Designing a minibinder against sulfiredoxin

Sulfiredoxin, here from Saccharomycetales, is an enzyme that repairs overoxidized peroxiredoxins.

Target sequence: MSSIQTHNLQRITEIPLSQIRRPIMPVLDTQKIDAMVSTMNGIPMASKTCSLESAQSMDGKLPPIDVMVVRHNDENYYFAFGGCHRFQAYDRQAKDKDDSNYLVRCKLIPATERQLKMYVGGSIDNMFN

The site combines a loop spanning I24 to V27, nonpolar side chains such as F81 and Y119, and the charged residues D66 and R86. A 63-residue binder approaches it mainly through helices 3 and 4.

Starting binder: NLEELKKFQPFSPKGVKELTRFLIKYVEENPDADNDVIVLELLKYARKNGLTEEDIRKVLPFV

The predicted pose of the binder on its target:
């Protein structure tokens, strides 16, 4: 019985893409390097190793992204630090369908503001607006 | 992708090189680790060692 204390908080659910905050966005300049490698028909950088075929075949079936849920002033806020490749696929789908509220498969992980601050590496005061 | 990351590292700024070295070592030692876990370990290492936000943002795409 003691092993189930987090089961209710680890369920997979769907959250609109527009509600998921991504505090640390990858630098686009490294994508130039990836494009060069991709042009050689090598394995693109990890996002491009989820390759064109993989990203397309994963549409609607992507593995859930770990999303931290932080409660602040009686509201839930959603934060993702991983899933760069999956978010590229979701961003593309949202754009193609003209729907910024395209649903993202998430594994919700409860987190405190202190834990969020640890990963952000700084002040989180402006992340609950 | 680990192989592309190894090609990238020699041309990277100092902080990026350090974080990349950590990432390569972690993936080699933990081949079954989920990418989301790898990202969190990367962030913890970077914050602990005083690496910059820019260093993190440059390495994240390789995960």
């Amino acid at each position: 019985m003691s092993s189930i204390q987090t089961h209710n908080l680890q369920r997979i659910t769907e959250i609109p893409l527009s509600q998921i905050r991504r505090p640390i966005m990858p630098v686009l300049d490294t994508q130039k390097i990836d494009a060069m490698v991709s042009t050689m028909n090598g394995i693109p950088m990890a996002s491009k190793t989820c390759s064109l075929e993989s990203a397309q075949s994963m549409d609607g079936k992507l593995p859930p992204i770990d999303v931290m849920v932080v409660r602040h002033n009686d509201e839930n806020y959603y934060f993702a630090f991983g899933g760069c490749h999956r978010f590229q696929a979701y961003d593309r789908q949202a754009k193609d369908k003209d729907d910024s509220n395209y649903l993202v498969r998430c594994k919700l992980i409860p987190a405190t503001e202190r834990q969020l601050k640890m990963y952000v590496g700084g002040s989180i005061d402006n992340m609950f607006n | 992708n680990l192989e592309e990351l190894k090609k990238f590292q020699p041309f990277s700024p100092k902080g990026v090189k350090e974080l990349t070295r950590f990432l390569i070592k972690y993936v080699e030692e933990n081949p079954d680790a989920d990418n989301d876990v790898i990202v969190l370990e990367l962030l913890k290492y970077a914050r602990k060692n005083g690496l910059t936000e820019e260093d993190i943002r440059k390495v994240l795409p390789f995960v």

The structures here are models, so every effect on binding is a prediction rather than a measurement. Each variant is compared with the parent sequence, the best design up to that point. Changes always refer to the binder, and target residues are identified as such.

1. What happens with K44L+V63I, in helix 3 and at the chain's end? Prediction: The variant ranks far worse. K44 lies against target Y119 in the parent, while V63 has no steady partner. The variant cannot be placed with confidence, so neither new side chain's role can be read, and the starting sequence stays.

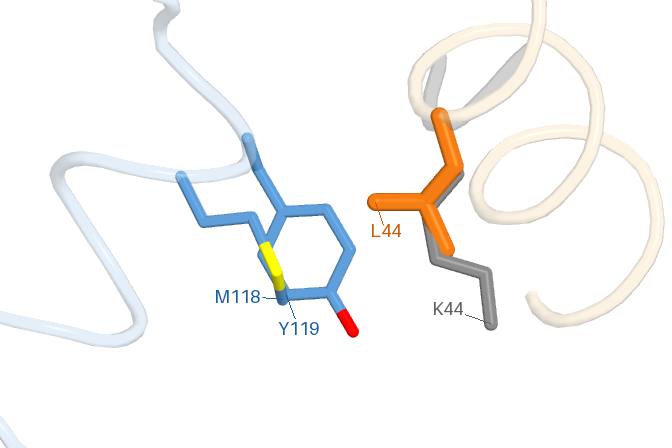
K44L is overlaid on the parent's pose near target M118 and Y119, with the old side chain gray, the new one orange and target residues blue. The close-ups each come from a single predicted structure, whose polar contacts are dashed; only those that persist from model to model count as bonds in the text.

2. How does helix 3 respond to L40H+L43Q? Prediction: This is a far poorer predicted binder, with no reliable pose. In the parent, both leucines touch target Y119, and L43 also reaches target I24 and F81. Polar replacements probably suit this greasy patch badly, since burying them means giving up hydrogen bonds to water.

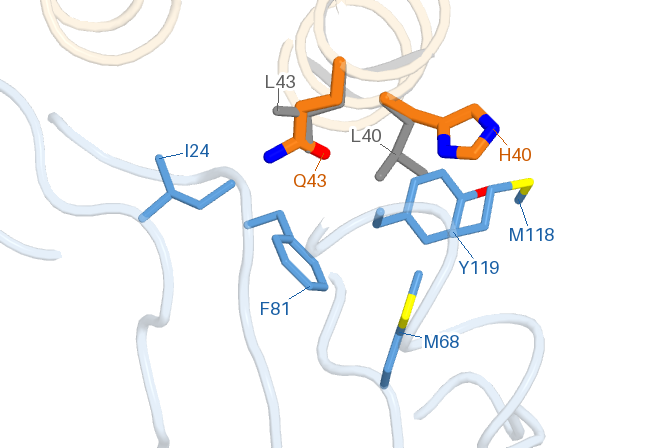
L40H and L43Q are superimposed on the parent's pose beside target I24, M68, F81, M118 and Y119.

3. What about aromatic rings in helix 3, with V39F+L40Y? Prediction: The pair ranks worse. V39 normally rests on target F81 and G82, and L40 on target Y119. No dependable pose emerges, but one plausible reading is that the rings crowd a space that fits smaller side chains.

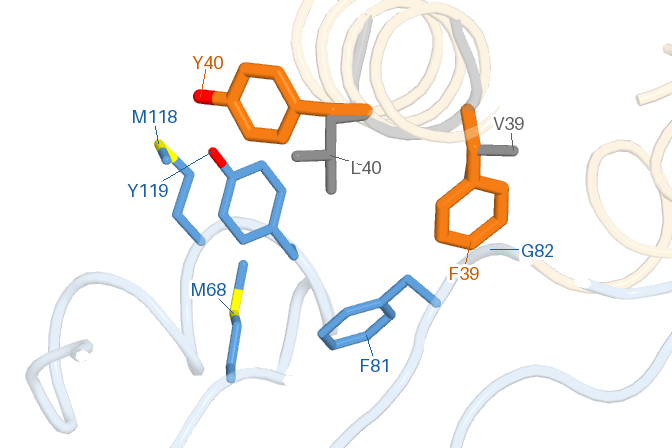
V39F and L40Y are laid onto the parent's pose near target M68, F81, G82, M118 and Y119.

4. Where does L43E+F62G, in helices 3 and 4, leave the design? Prediction: It ranks far worse, and its placement is uncertain. Glutamate would bring a charge to target I24, F81 and Y119, while glycine removes the ring that meets target M45. Either change could be costly.

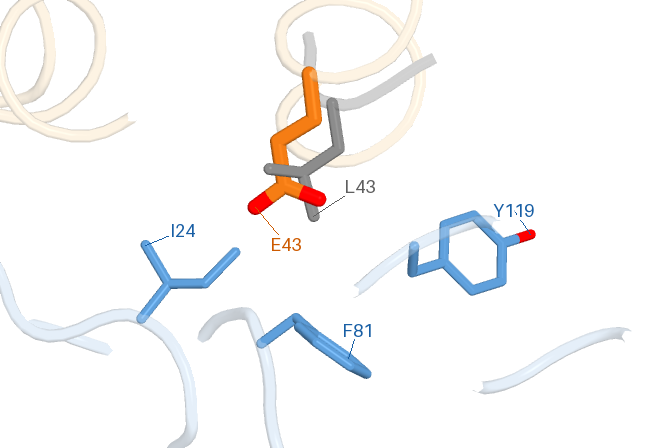
L43E is overlaid on the parent's pose among target I24, F81 and Y119.

5. What follows from L43I+K58Y, in the same two helices? Prediction: The variant ranks far better and becomes the parent sequence. I43 keeps the leucine's partners, target I24, F81 and Y119, and Y58 takes over the lysine's contact with target V27. The pose shifts, and binder R57 stops packing against target P26. Tyrosine may offer a better nonpolar surface than lysine, although the two changes cannot be credited separately.

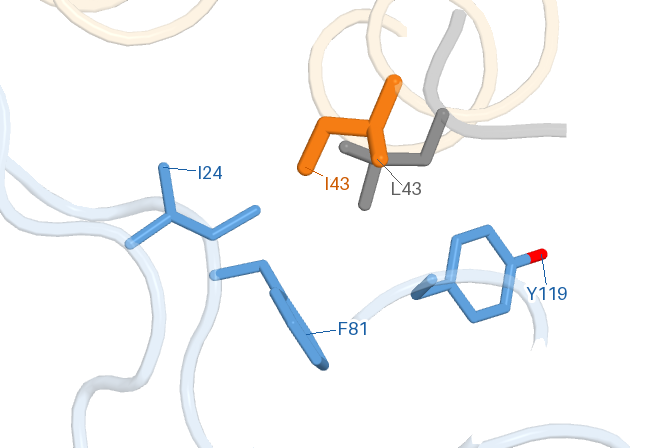
L43I is shown with target I24, F81 and Y119.

6. How does L2W+R57V, in helices 1 and 4, compare? Prediction: The result is a far poorer predicted binder. Position 2 has no steady target contact either way. R57 hydrogen-bonds to the backbone of target M25 and pairs backbone to backbone with target V27. In a shifted pose, valine touches target M25, P26 and V27 but makes neither bond, suggesting that packing alone is insufficient here.

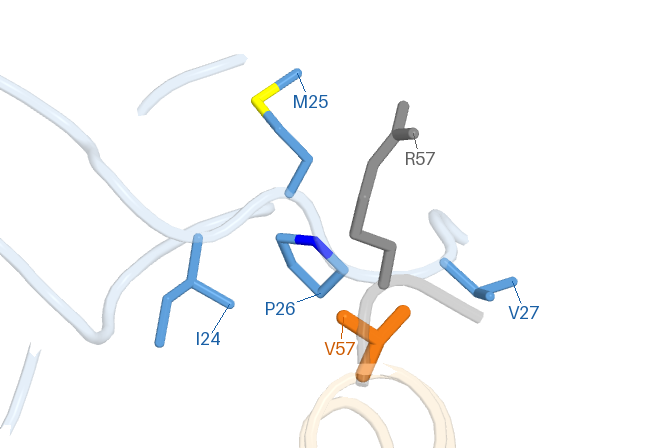
R57V appears beside target I24, M25, P26 and V27.

7. And what of I43H+R57K, in helices 3 and 4? Prediction: This variant ranks far worse and has no trustworthy pose. Histidine puts a polar ring where isoleucine meets target I24, F81 and Y119. Lysine keeps the positive charge but may not reproduce arginine's bond to the backbone of target M25.

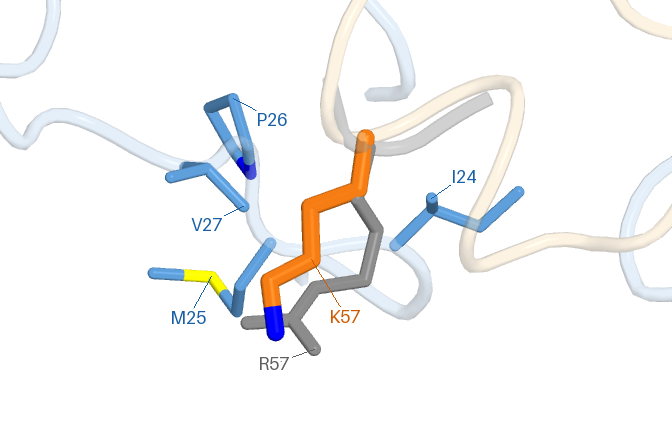
R57K is superimposed on the parent's pose along target I24 to V27.

8. What does F11G+N35E, in a loop and helix 3, do? Prediction: It ranks better and is carried forward as the parent sequence. Neither old residue has a steady target contact, nor does G11. As the pose shifts, E35 packs against target R86 and forms a salt bridge with it. That charge pairing is the likeliest explanation, though the glycine could contribute indirectly.

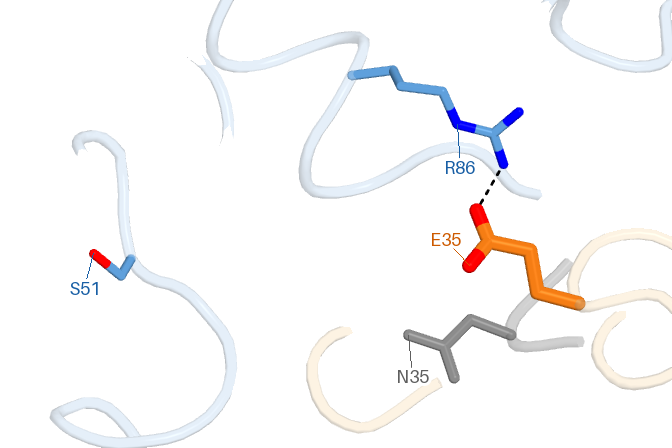
N35E is shown with target S51 and R86.

9. How does helix 4 take Y58K+P61A? Prediction: The design ranks far worse. In the current parent, Y58 touches target V27 and M36, while P61 rests on target P26 and makes a backbone hydrogen bond to target H85. K58 holds no steady contact, and A61 touches target V27 instead. The binder shifts, gaining a backbone bond from V63 to target K32 but losing L60's contact with target I24. The new bond apparently cannot offset the losses.

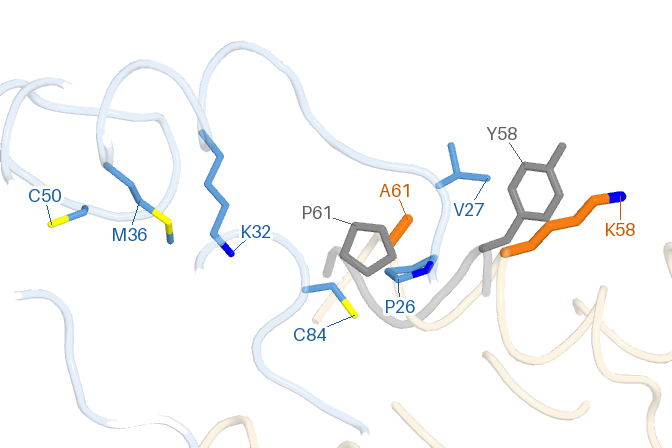
Y58K and P61A appear with target P26, V27, K32, M36, C50 and C84.

10. What is the effect of K7E+D36L, in helices 1 and 3? Prediction: It gives a far poorer predicted binder. Position 7 makes no steady contact. D36 forms a salt bridge with target R86 and bonds to the backbone of target D66, despite their like charges. Leucine finds new packing, including target M68, F81, I109 and Y119, but loses the bridge. The shifted pose also brings E35 near target D66 and separates V39 from target G82 and E53 from target I24. Charge pairing seems to matter more here than added nonpolar contact.

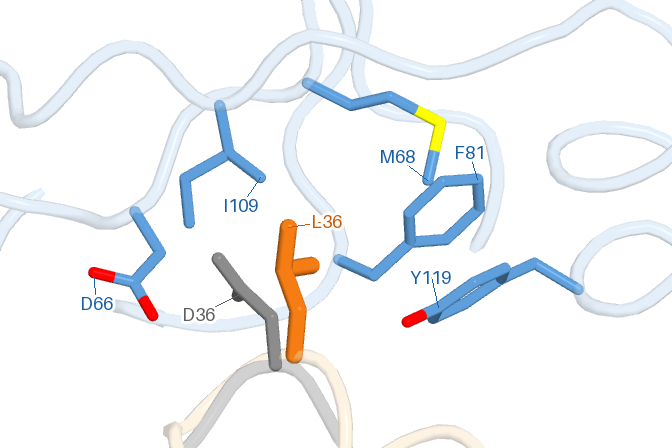
D36L is shown near target D66, M68, F81, I109 and Y119, with the old binder laid onto the new pose.

11. How does L40Q+E53H, in helices 3 and 4, fare? Prediction: It ranks far worse. L40 now spans target M68, F81 and Y119, but glutamine keeps only Y119. H53 touches target I24, as glutamate does. The pose moves, and although E35 gains a bond to the backbone of target G83, V39 leaves target G82 and L60 leaves target P26. A polar side chain probably fills the leucine's place poorly.

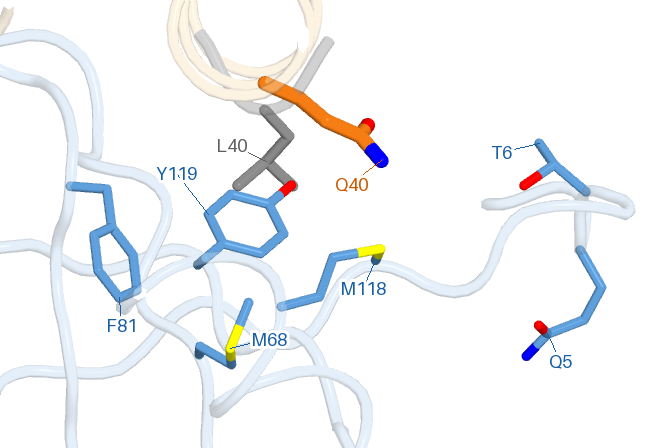
L40Q appears with target Q5, T6, M68, F81, M118 and Y119.

12. What comes of K7W+Y58I, in helices 1 and 4? Prediction: The pair ranks worse. Position 7 still has no steady partner. Where tyrosine covers target V27 and M36, isoleucine only grazes V27, while the shifted binder regains R57's contact with target P26. Being nonpolar seems insufficient at position 58, where the ring's reach may count too.

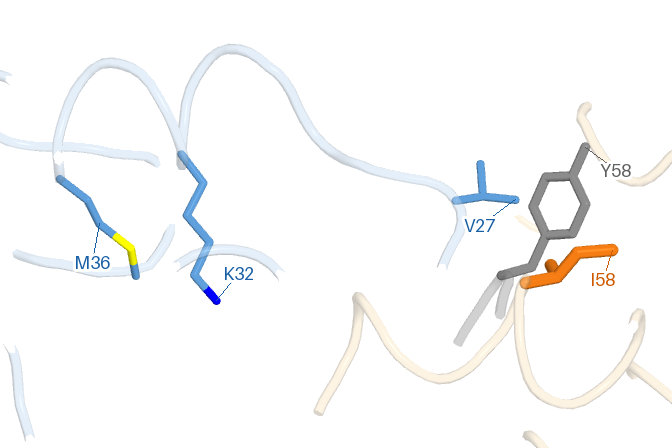
Y58I is shown beside target V27, K32 and M36.

13. Where does P10D+V39N, in a loop and helix 3, stand? Prediction: This is a far poorer predicted binder. Neither residue at position 10 engages the target steadily. N39 retains valine's contact with target G82 but loses target F81, and L60 loses target I24. Together with variant 3, this suggests that position 39 suits a small nonpolar side chain.

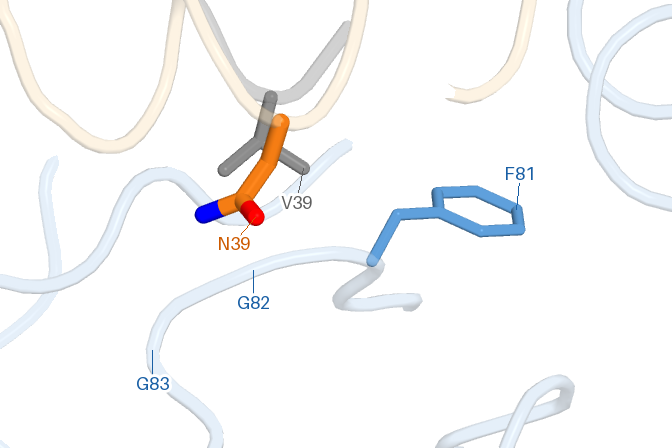
V39N appears with target F81, G82 and G83.

14. What happens to helix 3 with E35R+R47K? Prediction: The variant ranks far worse, and the model cannot settle on a pose. Arginine at 35 would turn the attraction to target R86 into repulsion. R47 hydrogen-bonds to the backbone of target Y119 and V120 and lies against target G121, an arrangement that lysine's single amino group may not sustain.

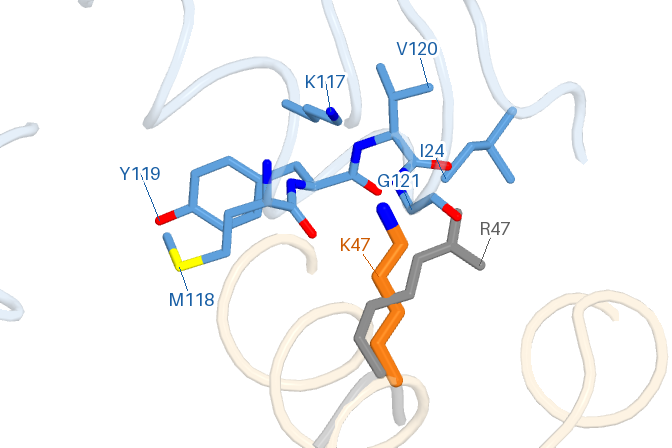
R47K is overlaid on the parent's pose near target I24 and K117 to G121.

15. How about E4K+Y26F, in helices 1 and 2? Prediction: It ranks worse. Neither position touches the target steadily, before or after, and E35 gains a hydrogen bond to the backbone of target G83. The contacts do not explain the decline.

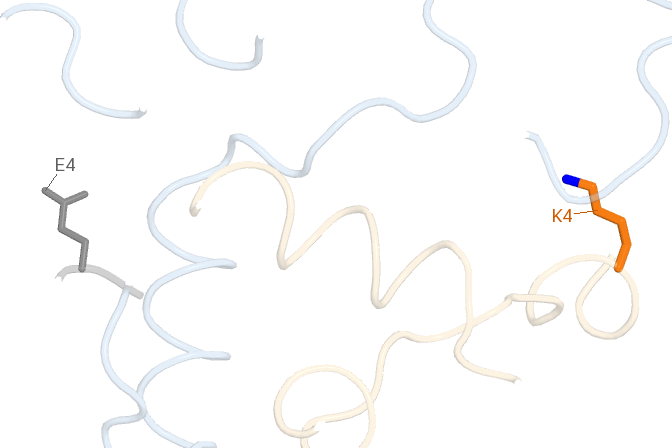
E4K is shown with the old binder laid onto the new pose and no target residue close enough to draw.

16. What results from E4L+E53M, in helices 1 and 4? Prediction: The variant is a poorer predicted binder. Position 4 remains without a steady partner, and methionine preserves glutamate's packing on target I24. The pose shifts and brings K44 against target Y119. These contacts offer no clear reason for the setback.

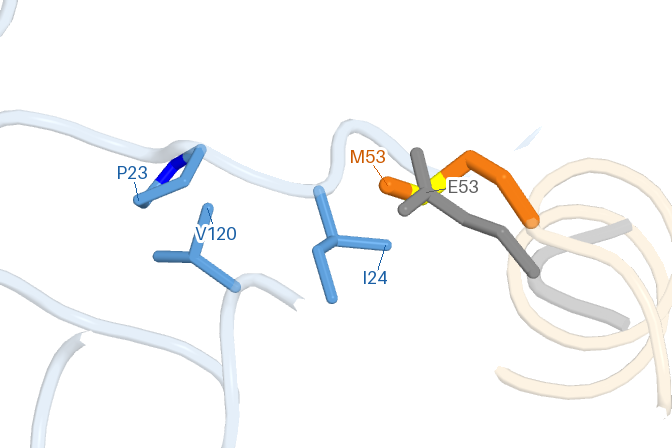
E53M appears beside target P23, I24 and V120.

17. How does E35N+F62M, in helices 3 and 4, turn out? Prediction: The combination ranks worse. Restoring asparagine removes the salt bridge to target R86, and methionine fails to keep phenylalanine's contact with target M45. The pose also shifts. Both losses are plausible causes, and their shares remain unknown.

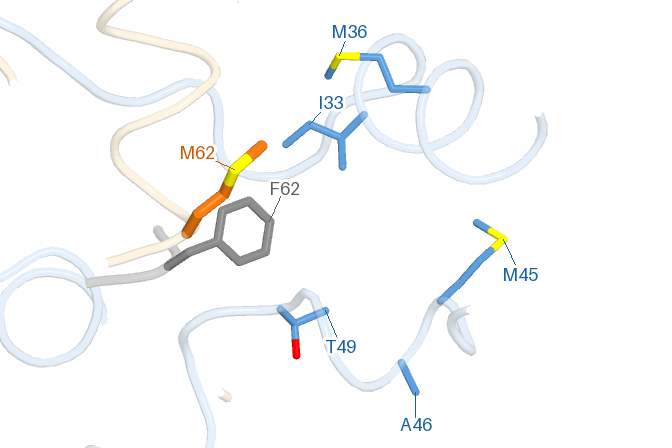
F62M is shown with target I33, M36, M45, A46 and T49.

18. What does V37T+P61A, in those same helices, bring? Prediction: It ranks far worse. Position 37 has no steady target contact in either form. A61 only brushes target P26 and V27 and lacks proline's backbone bond to target H85. In the shifted pose R57 meets target P26, but L60 loses target I24, as in variant 9. That repetition suggests proline's rigid ring helps seat this end of the binder.

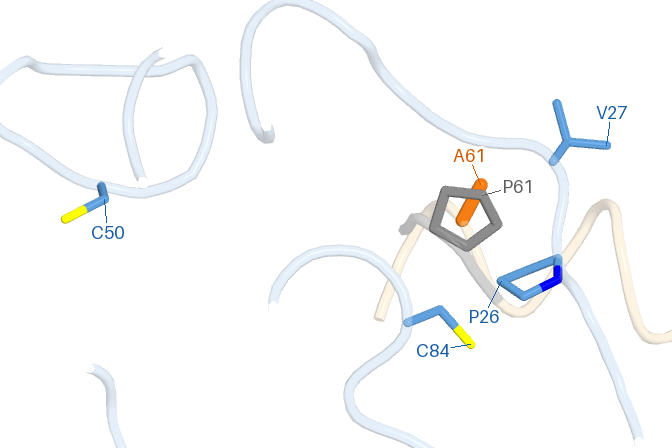
P61A appears with target P26, V27, C50 and C84.

The best design overall is variant 8, which carries F11G+N35E+L43I+K58Y. It ranks far better than the starting sequence, and its interface is predicted with confidence.

Final binder: NLEELKKFQPGSPKGVKELTRFLIKYVEENPDADEDVIVLELIKYARKNGLTEEDIRYVLPFV

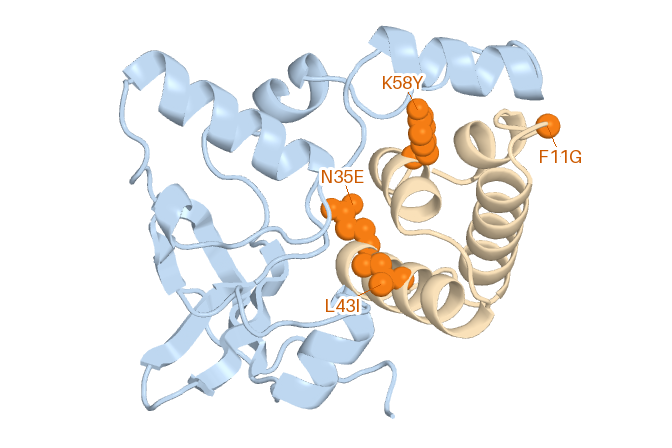
The final complex shows the target in pale blue and the binder in pale orange, with side chains that differ from the start as orange spheres.

What does this target want from a binder? The predictions favor an aliphatic core on helix 3, with V39, L40 and I43 covering target I24, M68, F81 and Y119. Beside it, they favor acidic E35 and D36 facing target R86. They also favor arginines at 47 and 57, bonding to the target backbone at Y119 and V120 and at M25, respectively. Helix 4 does best with Y58 against target V27 and M36, P61 against target P26, and F62 against target M45.

Because the changes come in pairs, these preferences are inferences. The models argue against polar or charged side chains in the core, large rings at 39 and 40, losing the acids at 35 and 36, substituting lysine for either arginine, and giving up the rings at 58, 61 and 62.